The target was an HTH deoR-type domain-containing protein from Bacillaceae, possibly represented here by a single domain.

Target sequence: MRADRLITIILLLQNNKKLTTKALARELGVTERTIHRDMESLSTAGILVLAERGKLGGWRLLEHYRK

Starting minibinder sequence: SAAGYSPEELAEKRRYLAIATESLLDLFRDGEPKSPIRVTANSVKELLRVLPEEIDDFLDRLERVAAGLEDPDYRRLAREIAEEVREIGREAAQ

Predicted starting complex, target first:
Amino acid sequence: MRADRLITIILLLQNNKKLTTKALARELGVTERTIHRDMESLSTAGILVLAERGKLGGWRLLEHYRK
Amino acid sequence: SAAGYSPEELAEKRRYLAIATESLLDLFRDGEPKSPIRVTANSVKELLRVLPEEIDDFLDRLERVAAGLEDPDYRRLAREIAEEVREIGREAAQ
Repeated sequence: MRADRLITIILLLQNNKKLTTKALARELGVTERTIHRDMESLSTAGILVLAERGKLGGWRLLEHYRK
Repeated sequence: SAAGYSPEELAEKRRYLAIATESLLDLFRDGEPKSPIRVTANSVKELLRVLPEEIDDFLDRLERVAAGLEDPDYRRLAREIAEEVREIGREAAQ
């Protein structure tokens, strides 16, 4: 379900310093477009998500969030 | 609003704002895809809701980067973000 995927993204980013869109799409079995949409949803919900510049676009969290 | 945050928490939010702002400006400078820019801008906006006194400096910095952008779609995106931030400032003044 989408809510489960959003929580999983938070957990993955907390357990890894940075993950690319491609790595997240592969890990979660979704398209890169879906990952971008998910990041927009997280950011709109107030989760402090950053995109880092670079070849594949990395994602990281500024804050530590408990599940 | 700053109400309910300790001085230490506000200092941390200010540090995050600096990091998020530089990331956002770098994404614009590099012509990165718009979705990562929007996501990062949303994080900046959340921090500016907590630190509205930082809004004017942010807008000055965004405008300077936007003035150097060649792609009109990116200039428009920067203006949209600026308008959203100005709205946050107006709401904070209520």

All structures and binding outcomes below were computed, not measured.

The first mutant changed binder serine 43 to histidine. Under this edit, predicted binding was far worse. The serine, in helix 2, had rested against target Leu48 and hydrogen-bonded to the backbone of target Val49. With histidine, the complex could not be modelled reliably, suggesting that the ring was too bulky. The starting design remained the reference, the best design so far.

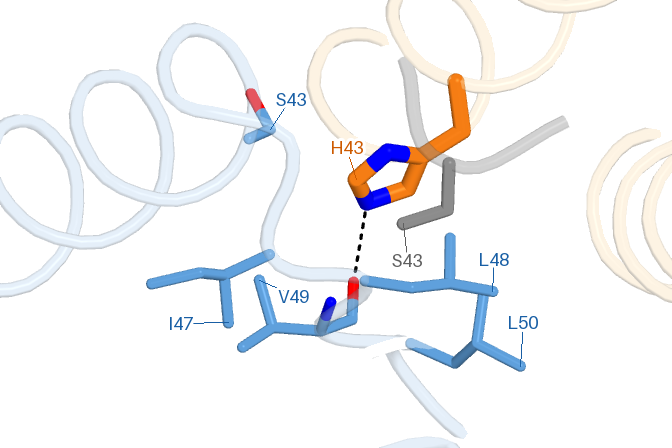
Binder serine 43 to histidine near target Leu48 and Val49, with the old side chain gray, the new one orange and target residues blue. Dashes in these pictures mark polar contacts in a single prediction; the discussion ignores those that don't recur across predictions.

The next mutant changed alanine 20 to glycine and leucine 47 to valine. The short version: likely worse binding. Binder Gly20, in helix 1, only grazed target Leu50, while the shorter Val47, in helix 2, lost leucine's packing against target Leu48. The salt bridge from binder Lys13 to target Glu63 also disappeared. Either edit could have been responsible, and neither was kept.

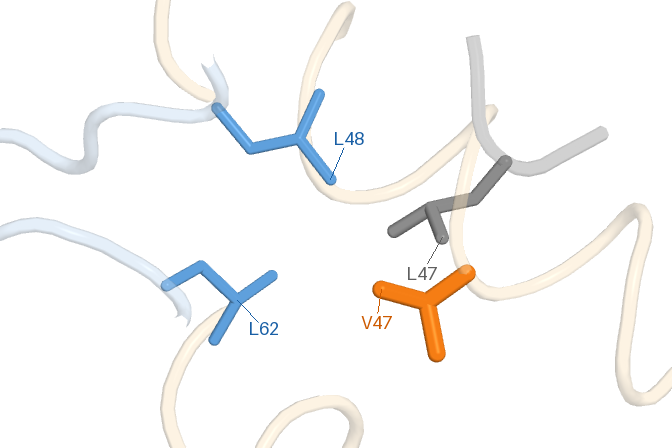
Leucine 47 to valine, with target Leu48 and Leu62.

For leucine 27 to methionine together with serine 43 to methionine, the call was that predicted binding fell sharply. Binder Leu27, in helix 1, had lain against target Ala51 and Arg53, but this mutant yielded no dependable docked structure. Crowding at position 43 was again plausible, although the paired edits could not be separated.

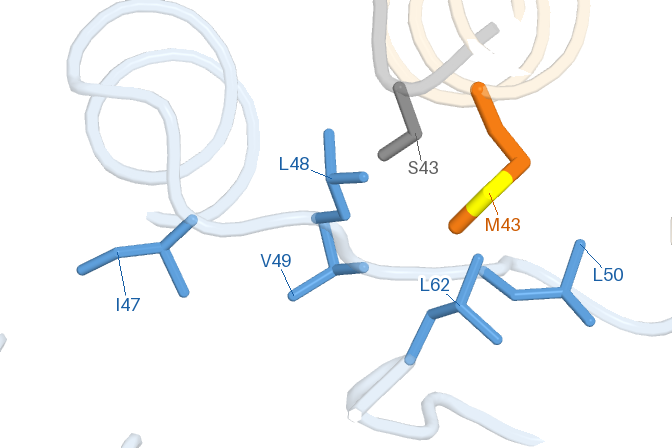
Serine 43 to methionine, near target Leu48, Val49 and Leu50.

Under serine 23 to methionine, modelled binding was worse. Serine, in helix 1, had touched target Leu50, and methionine reached Glu52 and Tyr65 as well. However, binder Lys13 lost its salt bridge, and binder Tyr16 lost its hydrogen bond to the backbone of target Leu62. The added packing apparently did not repay these polar losses.

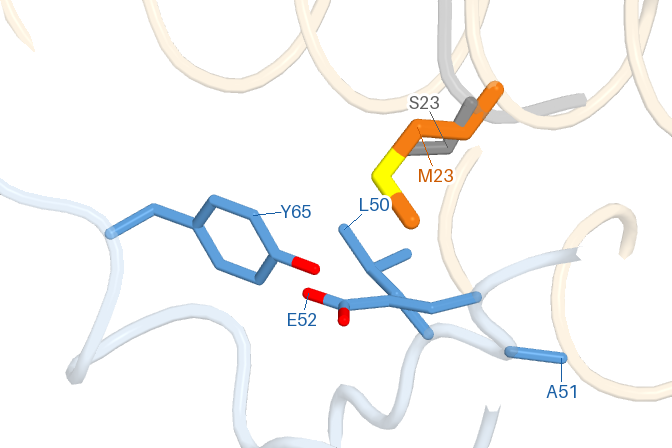
Serine 23 to methionine, with target Leu50, Glu52 and Tyr65.

Asparagine 42 to aspartate, paired with leucine 47 to isoleucine, meant likely much worse binding. Binder Asp42, in helix 2, preserved asparagine's hydrogen bond to target Ser43, while Ile47 only brushed target Leu48 and Leu62. Looser packing or the added negative charge may have mattered, but the contacts did not explain so large a drop.

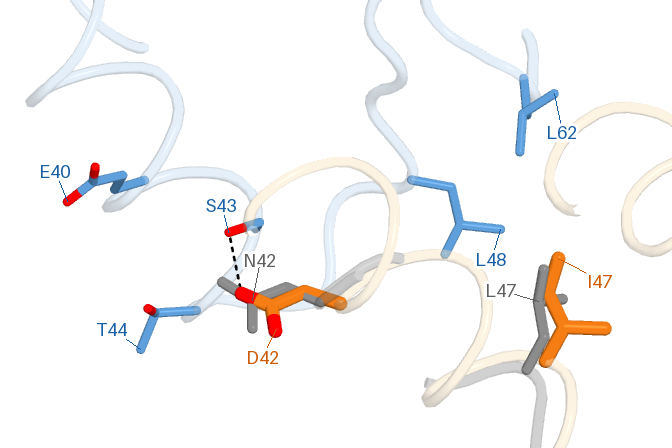
Asparagine 42 to aspartate and leucine 47 to isoleucine, near target Glu40, Ser43 and Leu48.

The call for proline 36 to leucine with threonine 40 to proline was a steep fall in predicted binding. Binder Leu36 kept contact with target Trp59 but not His36, and Pro40 lost threonine's hydrogen bond to the backbone of target Ala51. Proline has no hydroxyl or amide hydrogen to donate and may also have distorted helix 2.

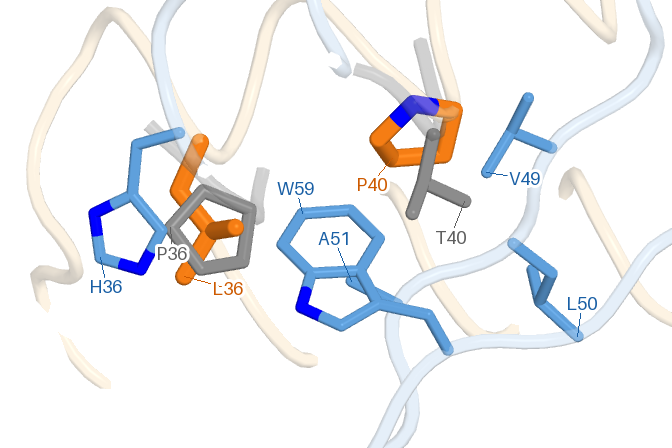
Proline 36 to leucine and threonine 40 to proline, near target His36, Ala51 and Trp59.

Under lysine 13 to glutamate and aspartate 26 to asparagine, both in helix 1, binding was predicted to be worse. Binder Asn26 still lay against target Arg53, but the charge reversal at position 13 removed the salt bridge to target Glu63. A new bridge from binder Glu9 to target Lys67 apparently did not compensate for the two edits.

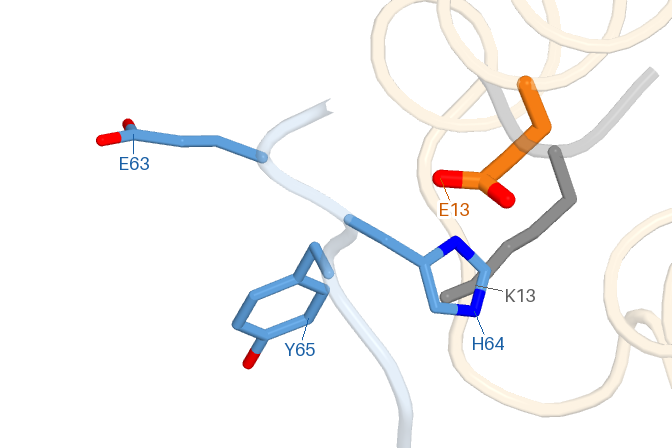
Lysine 13 to glutamate, with target Glu63, His64 and Tyr65.

The short version for aspartate 30 to glutamate: likely no change. The aspartate, in helix 1, had formed a salt bridge with target Arg53, whereas the longer glutamate made only glancing contact. That particular bridge therefore seemed dispensable, at least with the negative charge retained. The reference kept aspartate.

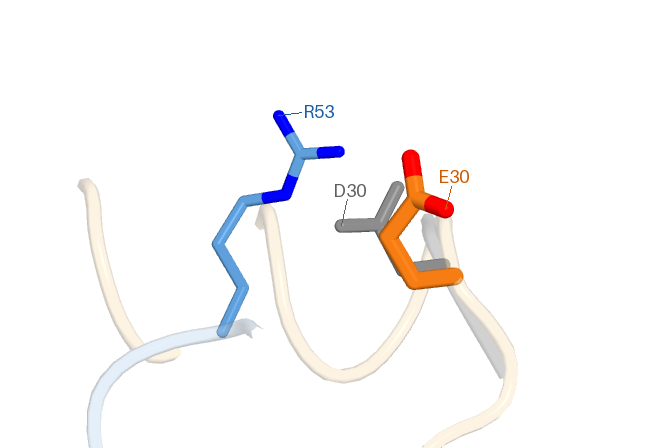
Aspartate 30 to glutamate, with target Arg53.

With serine 43 to glutamine, predicted binding was down sharply. Glutamine can form hydrogen bonds, yet no trustworthy binding arrangement emerged. Like histidine and methionine, it is larger than serine, which suggested that size mattered this close to the backbone of target Val49.

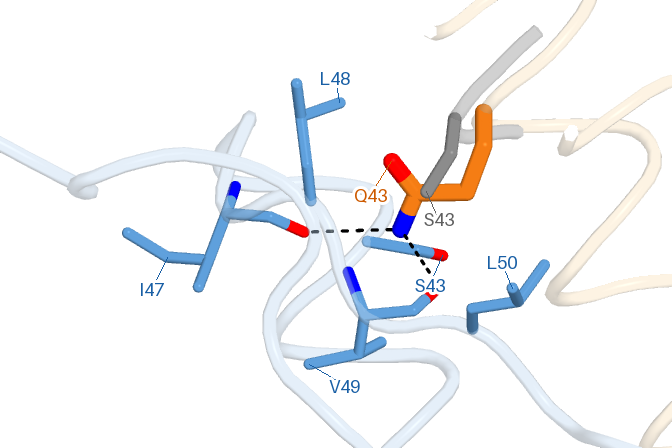
Serine 43 to glutamine, near target Leu48 and Val49.

Under lysine 13 to arginine and proline 33 to serine, predicted binding was better. Binder Arg13 maintained the salt bridge to target Glu63, and Ser33, in a loop, lightly touched target His36 where proline had made no lasting contact. Arginine's broad guanidinium group or a more flexible loop might have helped, but neither edit was tested alone. Both were carried forward in the new reference.

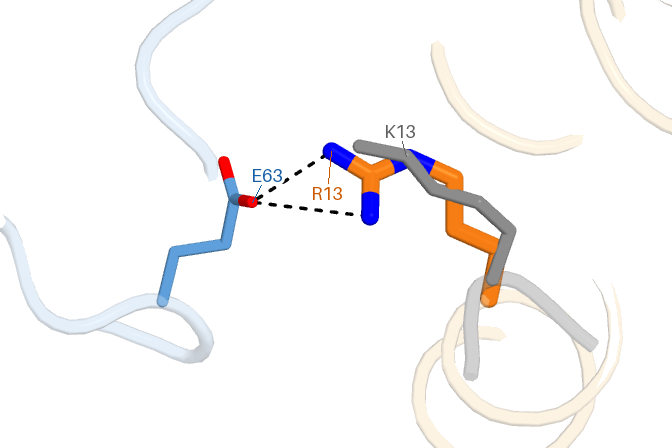
Lysine 13 to arginine, with target Glu63.

Leucine 27 to serine gave likely worse binding. In the new reference, the leucine had packed against target Ala51, whereas serine merely skimmed target Arg53. Binder Ser23 gained a hydrogen bond to the backbone of target Ala51, but this apparently could not replace the hydrophobic contact.

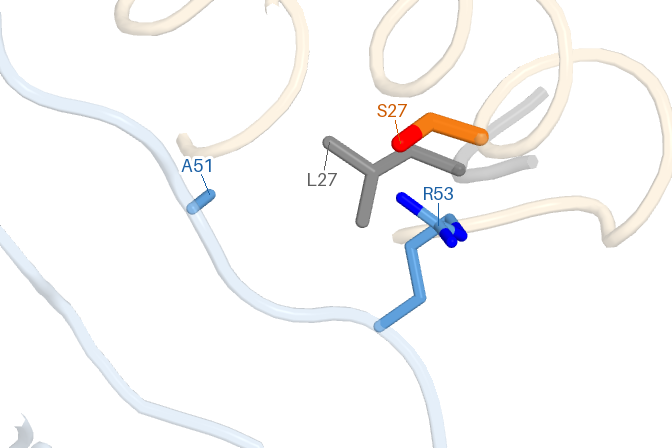
Leucine 27 to serine, with target Ala51 and Arg53.

The call for glutamate 46 to aspartate was that predicted binding stayed about flat. The glutamate, in helix 2, had rested on target Gly46, and the shorter aspartate made faint contacts with target Ser43, Gly46 and Leu48. Side-chain length seemed to matter little between these acids, and the reference kept glutamate.

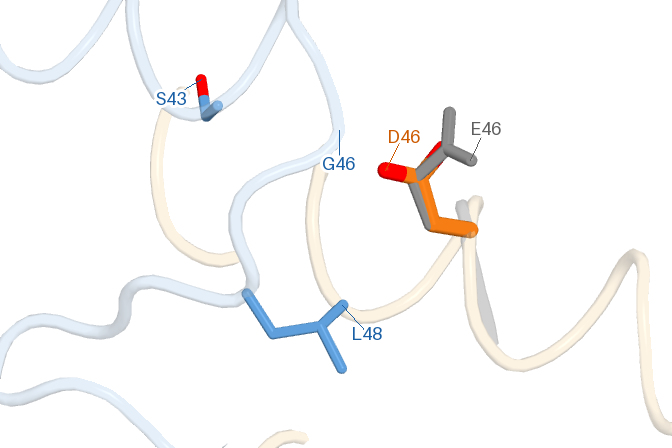
Glutamate 46 to aspartate, with target Ser43, Gly46 and Leu48.

Under alanine 20 to isoleucine and asparagine 42 to glutamate, modelled binding was far worse. Binder Ile20 packed more fully against target Leu50 and Leu62, but Glu42 lost the hydrogen bond to target Ser43 and sat near the like-charged target Glu40. Binder Pro36 and Val39 also lost contact with target Trp59 and Val49, respectively. Repulsion was a plausible contributor, though its effect was not isolated.

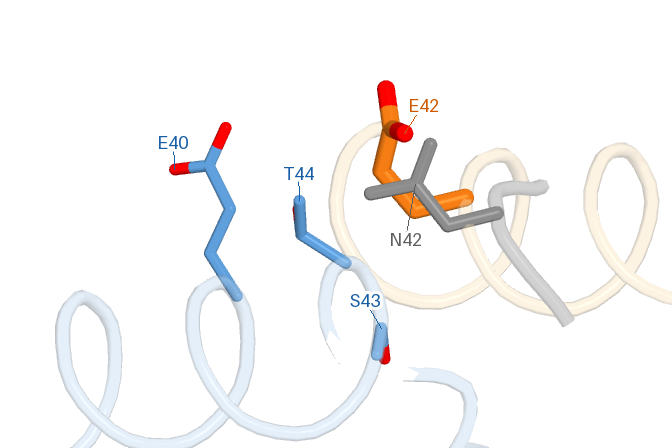
Asparagine 42 to glutamate, with target Glu40, Ser43 and Thr44.

The short version for arginine 13 to proline: likely much worse binding. The salt bridge to target Glu63 vanished, and proline made no stable contact in its place. Because proline also tends to break helices, the penalty may have reflected both lost charge and a disturbed helix 1.

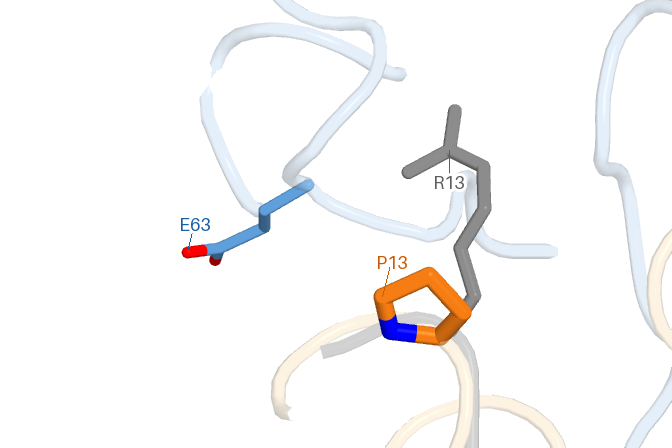
Arginine 13 to proline, with target Glu63.

For alanine 20 to histidine, the call was that predicted binding went down. Histidine pressed against target Leu50 and Leu62, which alanine had only grazed. New hydrogen bonds appeared elsewhere, but binder Thr40 lost its bond to the backbone of target Ala51. The extra bulk may have shifted how the binder sat.

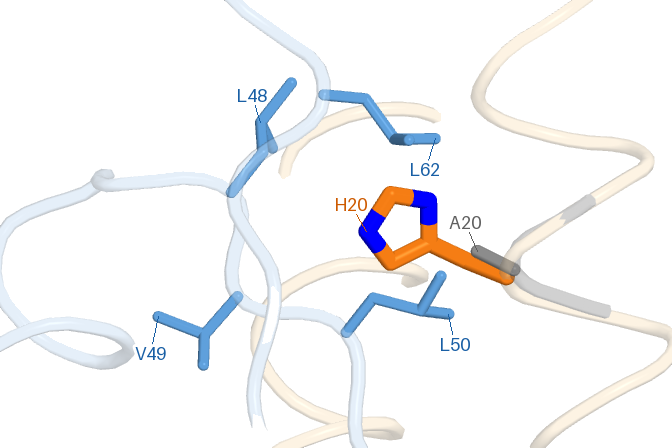
Alanine 20 to histidine, near target Leu50 and Leu62.

Under arginine 13 to alanine and glutamate 46 to methionine, predicted binding was far worse. Binder Ala13 contacted target Tyr65 instead of bridging to Glu63, and Met46 packed against target Leu48 as well as Gly46. Meanwhile, binder Ile19 and Leu47 lost their packing on target Leu62 and Leu48, respectively. The result fitted a need for positive charge at position 13, although methionine could have contributed.

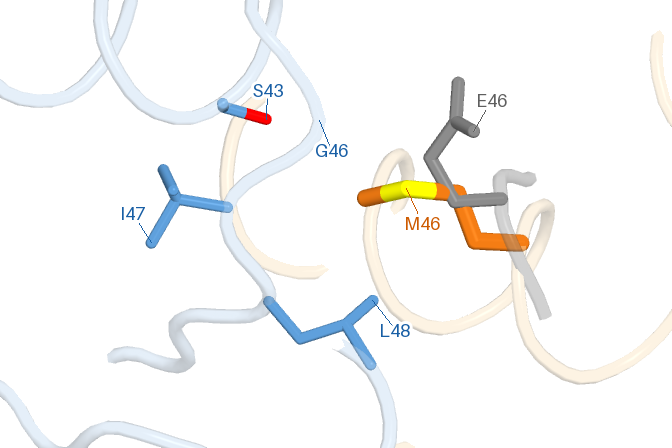
Glutamate 46 to methionine, near target Gly46 and Leu48.

Serine 23 to arginine meant likely better binding. In the reference, serine had made only light contact with target Leu50, Ala51 and Glu52. Arginine packed against target Leu50 and Arg53, hydrogen-bonded to the backbone of Ala51 and formed a salt bridge with Glu52. Methionine had offered length alone, so these polar interactions probably made the difference, despite the nearby positive charge of target Arg60. This mutant became the reference.

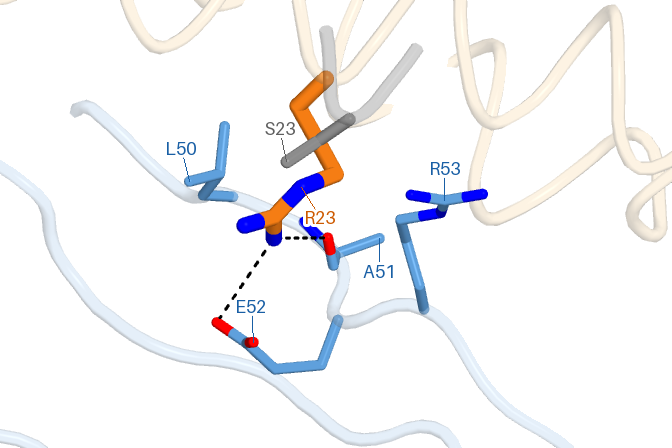
Serine 23 to arginine, with target Leu50, Ala51, Glu52 and Arg53.

The call for the binder's own glutamate 63 to alanine was a fall in predicted binding. Neither side chain, in helix 3, made steady contact with the target, yet binder Arg13 lost its salt bridge to target Glu63. The effect was presumably indirect, and the contacts did not reveal how it arose.

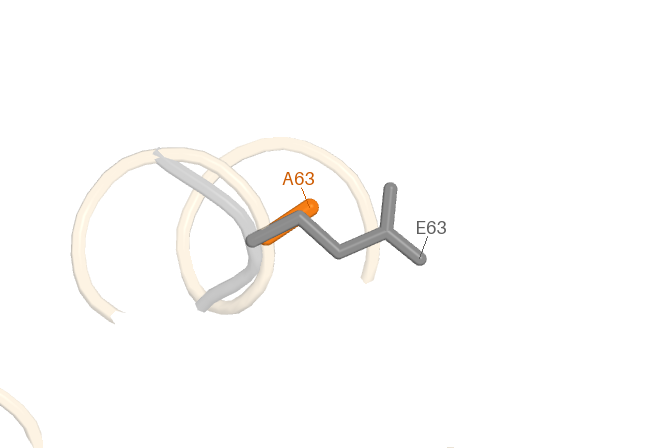
Binder glutamate 63 to alanine, with no target residue close enough to be drawn.

Under proline 36 to serine and tyrosine 74 to alanine, modelled binding was essentially unaffected. Binder Ser36 traded proline's packing on target His36 and Trp59 for slight contacts with Ala51 and Trp59, while position 74, in helix 4, remained out of contact. Both positions seemed tolerant, unless the edits offset each other. Neither was carried forward.

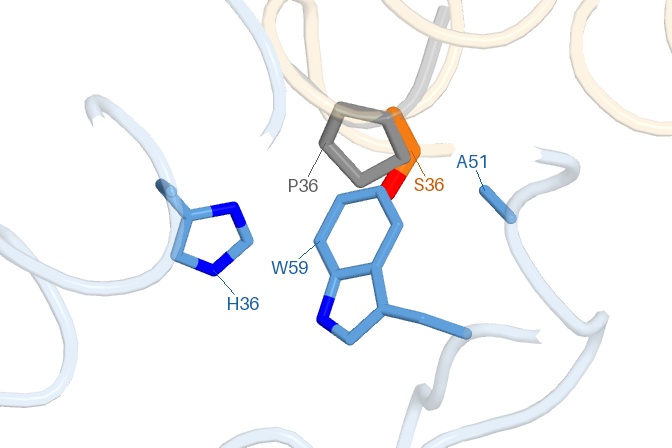
Proline 36 to serine, with target His36, Ala51 and Trp59.

The best design overall thus carried lysine 13 to arginine, serine 23 to arginine and proline 33 to serine. It was predicted to bind better than the starting design, with a confidently modelled interface.

Final sequence: SAAGYSPEELAERRRYLAIATERLLDLFRDGESKSPIRVTANSVKELLRVLPEEIDDFLDRLERVAAGLEDPDYRRLAREIAEEVREIGREAAQ

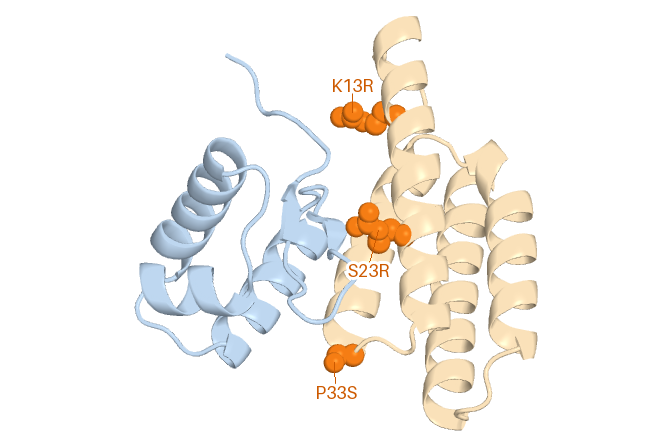
The whole final complex, with the target pale blue, the binder pale orange and side chains that differ from the start as orange spheres.

Against this target, the predictions favored an interface carried by binder helices 1 and 2. In helix 1, they favored a positive side chain at position 13 for target Glu63 and arginine at 23 for target Glu52 and the Ala51 backbone. Alanine at 20 and leucine at 27 were preferred to the alternatives tried. Binder Tyr16 and Ile19 covered target Leu62, and Asp26 and Asp30 paired with target Arg53, although only position 30 among these was varied alone.

In helix 2, the predictions most clearly favored a small serine at 43, against the backbone of target Val49. The best design also retained Thr40 for the backbone of target Ala51, neutral Asn42 for target Ser43 and Leu47 for target Leu48, though these were edited only in pairs. Its untested Ser35 hydrogen-bonded to target His36 and Glu40, and its untested Val39 packed against target Met39, Val49 and Trp59.

The predictions argued against larger residues at binder positions 20 and 43, proline at 13 and, less certainly, proline at 40 or an acid at 42. Added packing was generally not favored when it displaced an existing salt bridge or a hydrogen bond to the target's backbone.